Mutating an antibody against a GNAT acetyltransferase

The target was a GNAT superfamily N-acetyltransferase from Streptosporangiaceae: MTPTEPASPPQSVPPAGEEPRPAPEVRPASIRDAALLARLNDFVHSVHARNRPDVFRSGAAHAELVPIFETHLAREDVRAFVAHLAGRPVGYALAVIADRPGDALVRPRTFVILEHLAVDPRAARTGVATALVEAVRTAGGREGCSSLLTDVWDFNADARAFYEAAGFTPMRHILERSI

The starting antibody Fv, with heavy and light chains each numbered sequentially: VH: DVQLQESGPSLVKPSQTLSLTCSVTGDSISSSSWSWIRKFPGNRLEYMGYVRDEEQIFYNPSLKSRISITRDTSKNQYYLDLNSVTTEDTATYYCANLLRAYWGQGTLVTVSA VL: DIVLTQSPATLSVTPGNSVSLSCRASQSVDKYLHWYQQKSHESPRLLIKAATTLQSGIPSRFSGSGSGTDFTLSINSVETEDFGMYFCQQSLGELKTFGGGTKLEIK

The predicted pose of the binder on its target:
């Protein structure tokens, strides 16, 4: 699966004098959530497929995606989360715990890689993406990870803005040139 | 320093339930996957299943009608119950966390009349 | 179920010589294949994770290679402490499976 991106930018607070909207509720995902994650994946995959159709396929059948998500969720190094807003599932995150032993040139590291982040556009600016990233960060911390990594495609300015506001800084750049 | 220690009876009669406890020190069982694995006479290893949280439990299909793996995070322990045992269930039973490469010492359980 | 077939079942070697142990999977397990050593009356010890990653504290004479269905554990210049059982284990799916083992013994 390709690296993920959030669907939402930060949102203004409710007007003074009103009760705040319900906070997103985040829970761990299990293999039983594979079909749900496959459906939610379209919120981010459709953006990738629209922007880079030379890289990303479109139109995959749901039945083809479910086994792929089942395989991901079966791995012991995967941590996944589903977010609900007012009882409705609106997003998910999928992350992988990576343990690099290092060598003569590179120090050993344990880190968590956020591979998928998808949020229903109708839940934009409700804190869902932030809550999912925080759940991933917390899970990584419990596993002894020193950092949280993610890839973001350059065409997705909204995702880049979200990650910057969430405290991410660029680590490396992948550059592309035609032959 | 993380330690896993199996405890329970070393002898169980056929048709009874084999019940084992894994006590974990030096790490919390509230995250990660915690497994039971057994080694039969003749060195064959069989994965029995894992528990992560109440929503992520897996049992080997060959055992699915007989096995239960549960946990008590307040005691930092997790448990194996294997029902209706036969002499073919005689094995050394290990608790383990495969992702982190933690294994208990193993406990031999003999099933005989 | 994913079946892991290890060969040979027994490997006799003089200390100082090098050996290779084979593990073949009945279907691709990608890189999710791990190697363990188990000596008499001890619990398994992880040597190689994800086909090639040498674990901390494991001597550099151990190495792993392969992906998909064919995997090899190599031991350069076997030492007397290396004798014992070696198992491969896959973690592609929820049902983990182990190979039948290779006994490494002194010639």
């Amino acid at each position: 699966m390709t690296p993920t991106e959030p669907a939402s930018p930060p949102q203004s607070v409710p007007p003074a004098g009103e009760e705040p909207r319900p906070a997103p509720e985040v829970r761990p995902a299990s293999i039983r959530d594979a079909a749900l994650l496959a459906r939610l994946n379209d919120f981010v995959h459709s953006v990738h497929a629209r922007n880079r159709p030379d890289v990303f396929r479109s139109g995959a059948a749901h039945a083809e995606l479910v086994p792929i998500f089942e395989t991901h969720l079966a791995r012991e190094d995967v941590r996944a989360f589903v977010a609900h807003l007012a009882g409705r599932p609106v997003g998910y995150a999928l992350a992988v715990i990576a343990d690099r032993p290092g060598d003569a040139l590179v120090r050993p590291r344990t880190f968590v890689i956020l591979e998928h982040l998808a949020v229903d556009p109708r839940a934009a600016r409700t804190g869902v993406a932030t809550a999912l990233v925080e759940a991933v960060r917390t899970a990584g911390g419990r596993e002894g990870c020193s950092s949280l990594l993610t890839d973001v495609w350059d065409f997705n300015a909204d995702a880049r803005a979200f990650y910057e506001a969430a405290g991410f800084t660029p680590m490396r750049h992948i550059l592309e040139r035609s032959i | 320093d993380v330690q896993l220690q199996e405890s329970g009876p070393s002898l169980v009669k056929p048709s009874q339930t084999l019940s084992l406890t894994c006590s974990v020190t030096g790490d919390s069982i509230s995250s990660s996957s915690w497994s039971w694995i057994r080694k039969f006479p003749g060195n064959r290893l069989e994965y029995m299943g894992y528990v992560r949280d109440e929503e992520q439990i897996f049992y080997n299909p060959s055992l699915k009608s007989r096995i239960s793996i549960t946990r008590d995070t307040s005691k930092n322990q997790y448990y194996l119950d294997l029902n209706s045992v036969t002499t073919e269930d005689t094995a050394t039973y290990y608790c383990a966390n495969l992702l982190r490469a933690y294994w208990g010492q193993g406990t031999l359980v003999t099933v005989s009349a | 179920d994913i079946v892991l077939t290890q060969s040979p079942a027994t490997l006799s070697v003089t200390p100082g010589n090098s050996v290779s142990l084979s593990c073949r999977a009945s279907q691709s397990v990608d890189k999710y294949l791990h190697w363990y050593q188990q000596k008499s009356h001890e619990s398994p010890r992880l040597l190689i994770k994800a086909a090639t990653t040498l674990q901390s504290g494991i001597p550099s004479r151990f190495s792993g290679s392969g992906s998909g269905t064919d995997f090899t554990l190599s031991i350069n210049s076997v030492e007397t402490e290396d004798f014992g059982m070696y198992f491969c284990q896959q973690s592609l799916g929820e049902l983990k499976t182990f190979g039948g083992g290779t006994k490494l013994e002194i010639k």

All structures and changes in binding here were computed, not measured.

The first variant changed heavy leucine 99 to isoleucine in CDR-H3. The leucine lay against target Asp77, and its backbone hydrogen-bonded to Glu76. The mutation probably left the antibody binding less tightly, and it was dropped. No reliable pose emerged, but branching next to the backbone may have suited this target loop poorly.

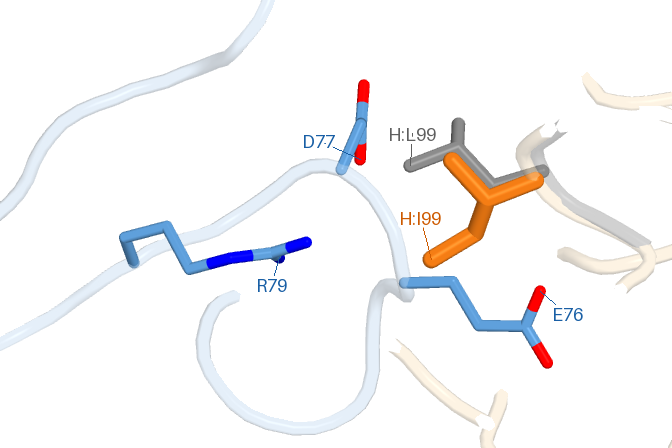
Heavy leucine 99 (gray) to isoleucine (orange), laid onto the parent's pose, with target Glu76, Asp77 and Arg79 in blue. In every panel, a dashed line is a polar contact in that particular model; the text goes by what most predictions agree on, which may be fewer bonds.

Light glycine 93, which grazed target Ala74 from CDR-L3, became isoleucine. This variant was likely on par with the parent, which stayed. Isoleucine also only grazed Ala74, so its bulk apparently found little to do.

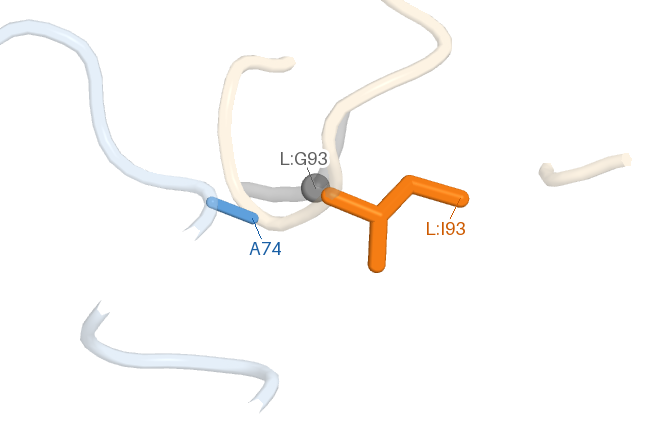
Light glycine 93 to isoleucine, beside target Ala74.

Next came heavy glutamine 56 to asparagine in CDR-H2, where the glutamine brushed target Ser30. Predicted affinity rose sharply, and this became the parent. Asparagine hydrogen-bonded to the backbone of target Ala29 and rested against Ser30. Heavy Arg52, Asp53 and Glu55 gained contacts with target Arg79, Pro28 and Arg32 respectively, although heavy Arg100 lost its salt bridge to target Glu143. The shorter amide seemingly let the whole loop settle onto the target.

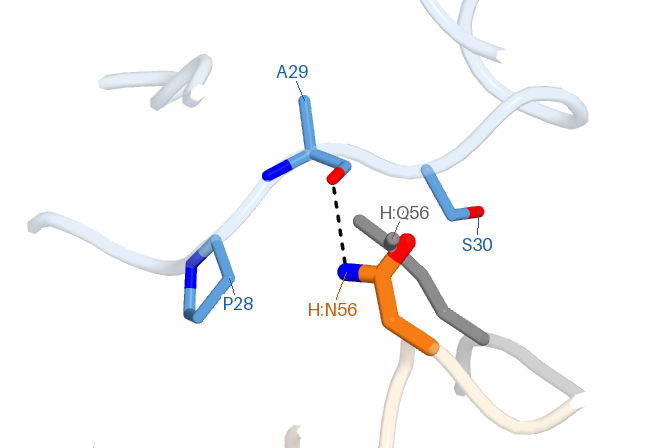
Heavy glutamine 56 to asparagine, with target Pro28, Ala29 and Ser30.

Heavy arginine 100, in CDR-H3, was changed to glycine. The arginine leaned on target Glu143 and hydrogen-bonded to its backbone. Affinity was estimated to be far below the parent's, so arginine stayed. The complex could not be modelled with confidence; losing the side chain plausibly removed an anchor on that target helix.

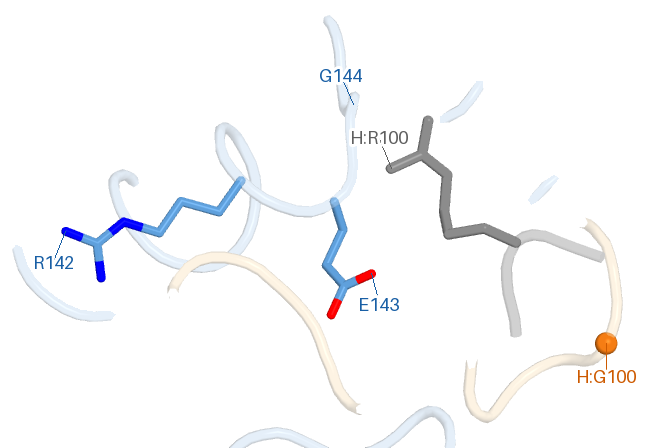
Heavy arginine 100 to glycine, laid onto the parent's pose, with target Arg142, Glu143 and Gly144.

Heavy serine 30 to arginine, in CDR-H1, was paired with heavy asparagine 56 to phenylalanine. The serine skimmed target Arg142, while the asparagine held target Ala29 and Ser30. In the prediction, this sequence bound much more loosely and was discarded. Its pose was uncertain. Arginine could have repelled Arg142, and phenylalanine lacks the hydrogen-bonding amide, but the two effects could not be separated.

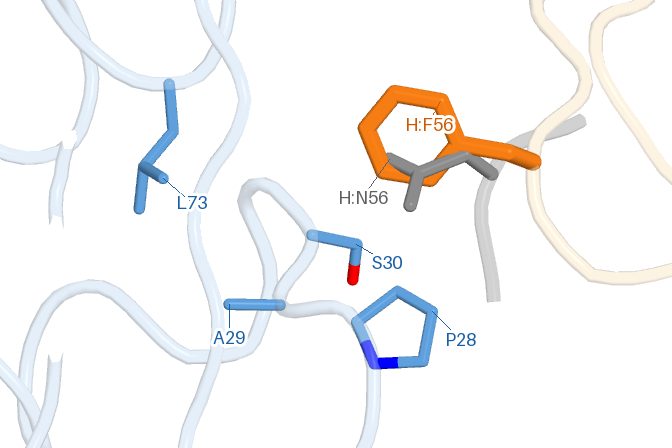
Heavy asparagine 56 to phenylalanine, with target Pro28, Ala29, Ser30 and Leu73.

Another variant combined heavy leucine 99 to phenylalanine with heavy arginine 100 to proline. The leucine sat against target Asp77 and Ile97, and the arginine gripped Glu143. The pair probably weakened binding severely and was not kept. No dependable pose was found. The larger ring may have crowded the target, or proline, which donates no hydrogen bonds, may have distorted CDR-H3.

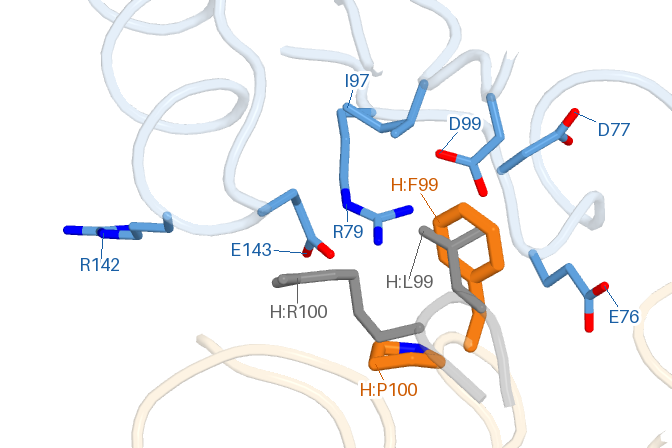
Heavy leucine 99 to phenylalanine and arginine 100 to proline, with target Asp77, Ile97, Arg142 and Glu143.

Heavy aspartate 53, resting on target Pro28 from CDR-H2, became glycine. The variant was likely far looser than the parent and was set aside. Its placement was unclear, but glycine presumably gave up the Pro28 contact and made the loop floppier.

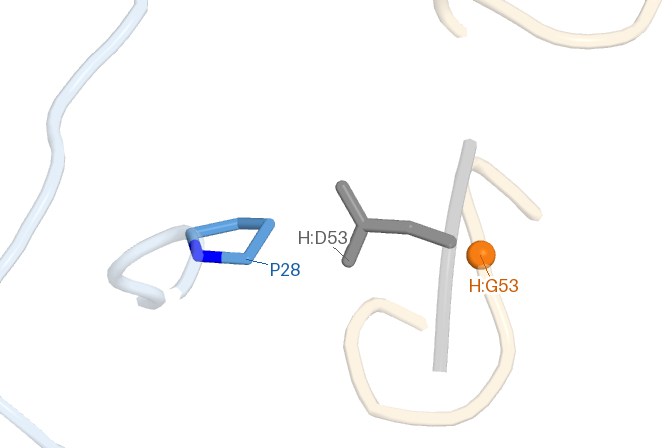
Heavy aspartate 53 to glycine, beside target Pro28.

Heavy serine 31 to glycine altered a CDR-H1 residue that pressed against target Arg142. This raised predicted affinity, and the variant became the parent. Glycine made only glancing contact with target Arg79, Arg142 and Glu143. Those contacts did not explain the gain, though extra room or backbone freedom may have helped.

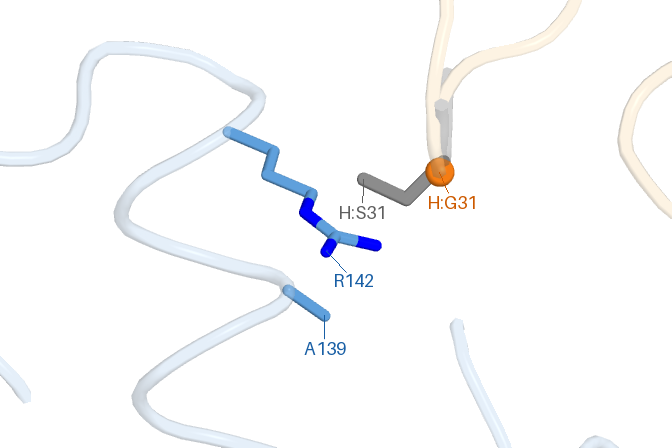
Heavy serine 31 to glycine, with target Ala139 and Arg142.

Heavy arginine 52 to glutamine came with heavy aspartate 53 to tyrosine. The arginine lay against target Arg79 despite their like charges, and the aspartate against Pro28. Estimated affinity was much lower than the parent's, and neither mutation was kept. Glutamine hardly reached Arg79, tyrosine found no stable partner, and heavy Glu55 and Asn56 lost their hydrogen bonds to target Ser30 and Ala29. New light chain contacts apparently could not make up for the loosened CDR-H2.

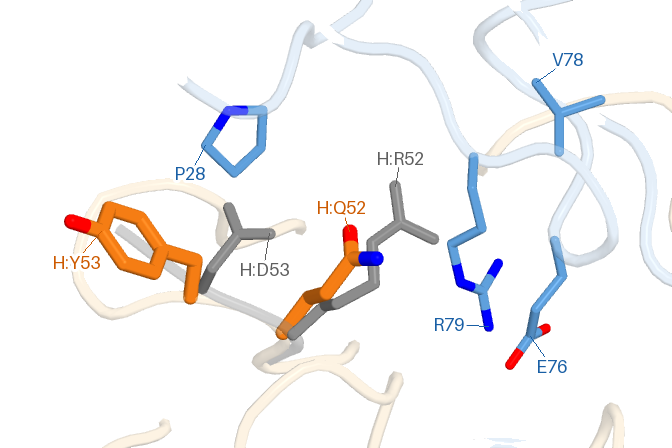
Heavy arginine 52 to glutamine and aspartate 53 to tyrosine, with target Pro28 and Arg79.

Heavy leucine 99 to glycine was tried with light glycine 93 to leucine. The heavy leucine touched target Asp77 and Ile97; the light glycine only brushed Ala74. This sequence was modelled as binding far more loosely, so the parent stood. There was no trustworthy pose. Since light position 93 had tolerated isoleucine, the missing heavy leucine was the likelier cause.

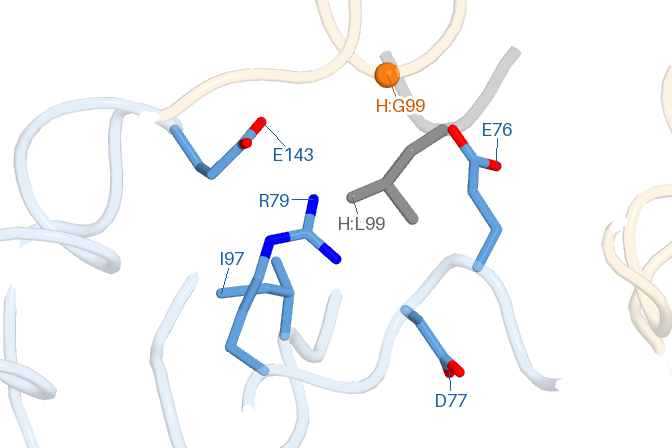
Heavy leucine 99 to glycine, with target Glu76, Asp77 and Ile97.

Heavy glycine 31 to arginine was combined with light leucine 54 to lysine in CDR-L2. The glycine skimmed target Arg79, Arg142 and Glu143, and the leucine skimmed Pro101. Together they probably left binding much weaker, and both were dropped. Lysine remained peripheral. Arginine lay against target Arg142 and hydrogen-bonded to its backbone, but heavy Glu55 lost its bond to target Ser30, and heavy Arg100 no longer rested on target Glu143. A bulky positive residue among target arginines may have shifted the fit, though it was never tested alone.

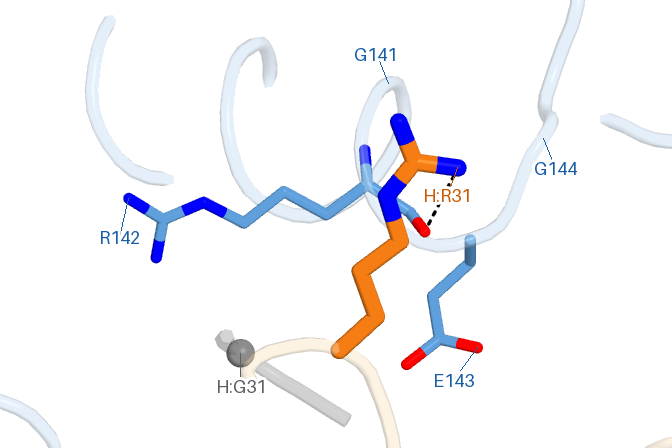
Heavy glycine 31 to arginine, with target Arg142 and Glu143.

Heavy asparagine 56, still holding target Ala29 and Ser30, was returned to glutamine. The variant was likely looser than the parent, so asparagine stayed. Glutamine kept the Ala29 hydrogen bond but lay against target Pro28, which heavy Asp53 lost, and heavy Glu55 lost its bond to target Ser30. The extra methylene seemed to disturb its neighbors.

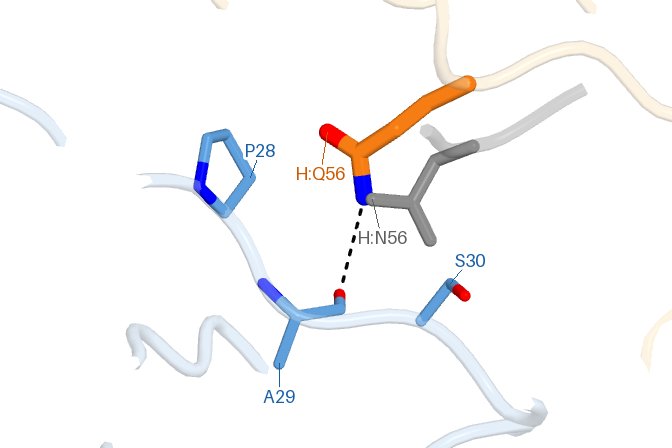
Heavy asparagine 56 to glutamine, with target Pro28, Ala29 and Ser30.

Light glutamate 94, lying against target Ala74 from CDR-L3, became glutamine. Predicted affinity was about unchanged, and the parent was retained. Glutamine made the same contact, suggesting the charge mattered little. A new salt bridge between light Lys49 and target Asp99 brought no evident benefit.

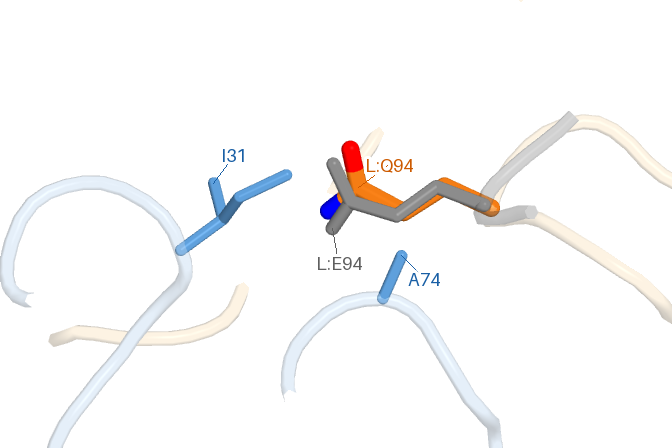
Light glutamate 94 to glutamine, with target Ile31 and Ala74.

Heavy serine 32 to glycine removed a CDR-H1 hydroxyl where the residue hydrogen-bonded to target Glu143. Affinity was estimated to be close to the parent's, and serine stayed. Glycine bonded to Glu143 through its backbone, which perhaps compensated, even though heavy Arg100 no longer leaned on that residue.

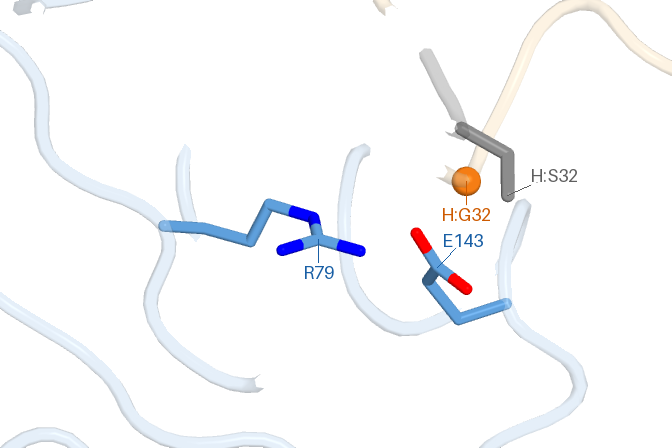
Heavy serine 32 to glycine, with target Arg79 and Glu143.

Heavy serine 30, now resting against target Arg142, was changed to aspartate. This sequence was predicted to bind about as tightly as the parent and was not adopted. Aspartate added a salt bridge to Arg142, but the cost of shedding water from both charges may have cancelled the gain.

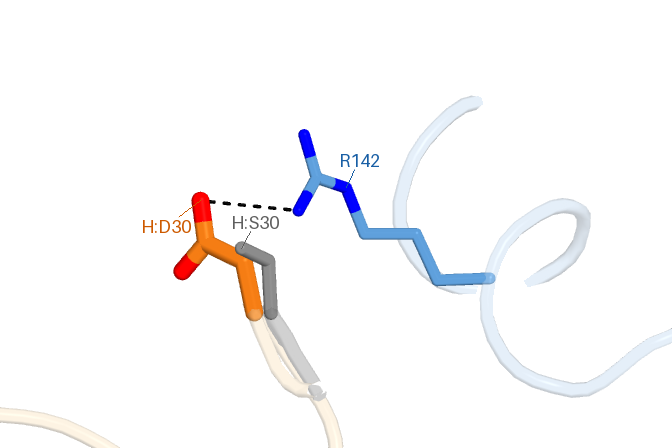
Heavy serine 30 to aspartate, beside target Arg142.

Light leucine 92 to valine was paired with light lysine 96 to arginine, both in CDR-L3. The leucine grazed target Thr71, Ala74 and Arg75, and the lysine lay against Glu76. The pair probably tightened binding, and it became the parent. Valine's contacts stayed marginal, while arginine kept the Glu76 contact and hydrogen-bonded to the target Ala74 backbone. Light Ser91 gained a backbone-to-backbone bond with target Glu76, though heavy Glu55 lost its bond to target Ser30. Arginine's extra hydrogen-bond donors offered a plausible explanation, but neither mutation was tested alone.

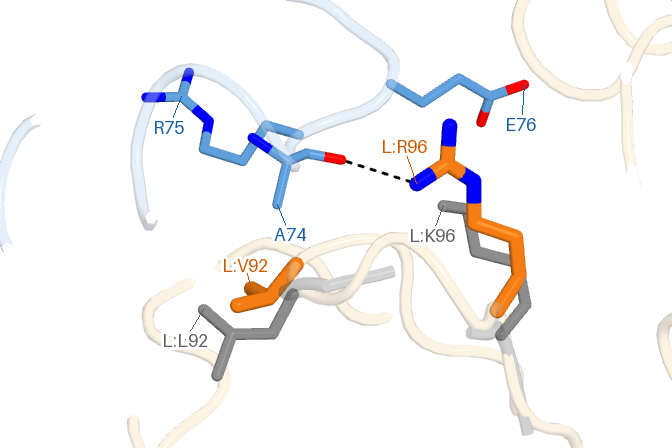
Light lysine 96 to arginine and leucine 92 to valine, with target Ala74, Arg75 and Glu76.

Heavy arginine 100 was changed to leucine. In this parent, the arginine hydrogen-bonded to the backbone of target Arg142 and rested on Glu143. Predicted affinity fell steeply, and arginine stayed. No convincing pose emerged; as with glycine and proline, the likely problem was losing a long, positive hydrogen-bond donor.

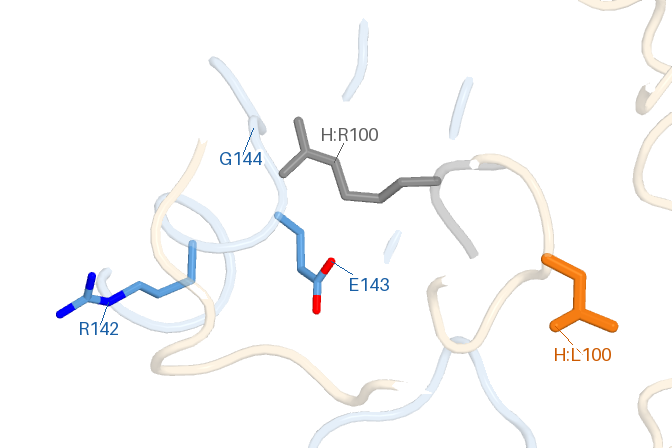
Heavy arginine 100 to leucine, laid onto the parent's pose, with target Arg142, Glu143 and Gly144.

The best design carried heavy Gly31 and Asn56 with light Val92 and Arg96. Its interface was confidently modelled, and it was predicted to bind far more tightly than the start.

Its sequence was: VH: DVQLQESGPSLVKPSQTLSLTCSVTGDSISGSSWSWIRKFPGNRLEYMGYVRDEENIFYNPSLKSRISITRDTSKNQYYLDLNSVTTEDTATYYCANLLRAYWGQGTLVTVSA VL: DIVLTQSPATLSVTPGNSVSLSCRASQSVDKYLHWYQQKSHESPRLLIKAATTLQSGIPSRFSGSGSGTDFTLSINSVETEDFGMYFCQQSVGELRTFGGGTKLEIK

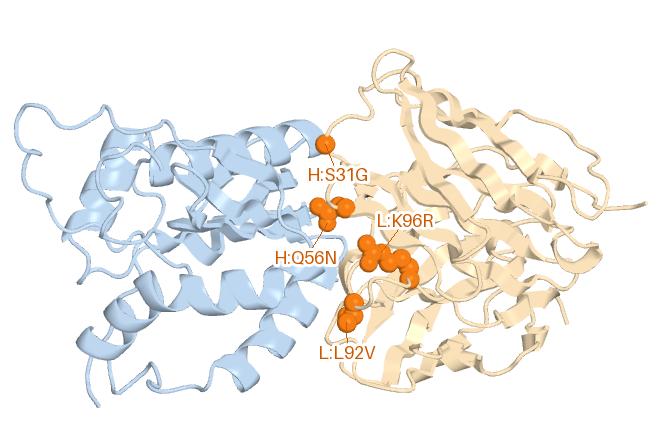
The final complex, with the target pale blue, the antibody pale orange and the mutated side chains as orange spheres.

Against this target, the predictions favored hydrogen bonds to its backbone from side chains of suitable length. The stretch from target Pro28 to Arg32 suited a short amide at heavy 56, with heavy Asp53 and Glu55 alongside. Near target Asp77 and Ile97, leucine at heavy 99 beat every replacement tried. Target Arg142 and Glu143 favored arginine at heavy 100 and glycine at heavy 31. Around target Ala74 to Glu76, light Tyr32 and Ser91 supplied hydrogen bonds, and light Arg96 was favored in combination with Val92.

The predictions argued against stripping the side chains from heavy 53, 99 or 100, lengthening heavy 56 and, less certainly, placing arginine at heavy 30 or 31. Light 93 and 94 and heavy 32 tolerated the single mutations tried, and extra salt bridges alone gave no predicted gain.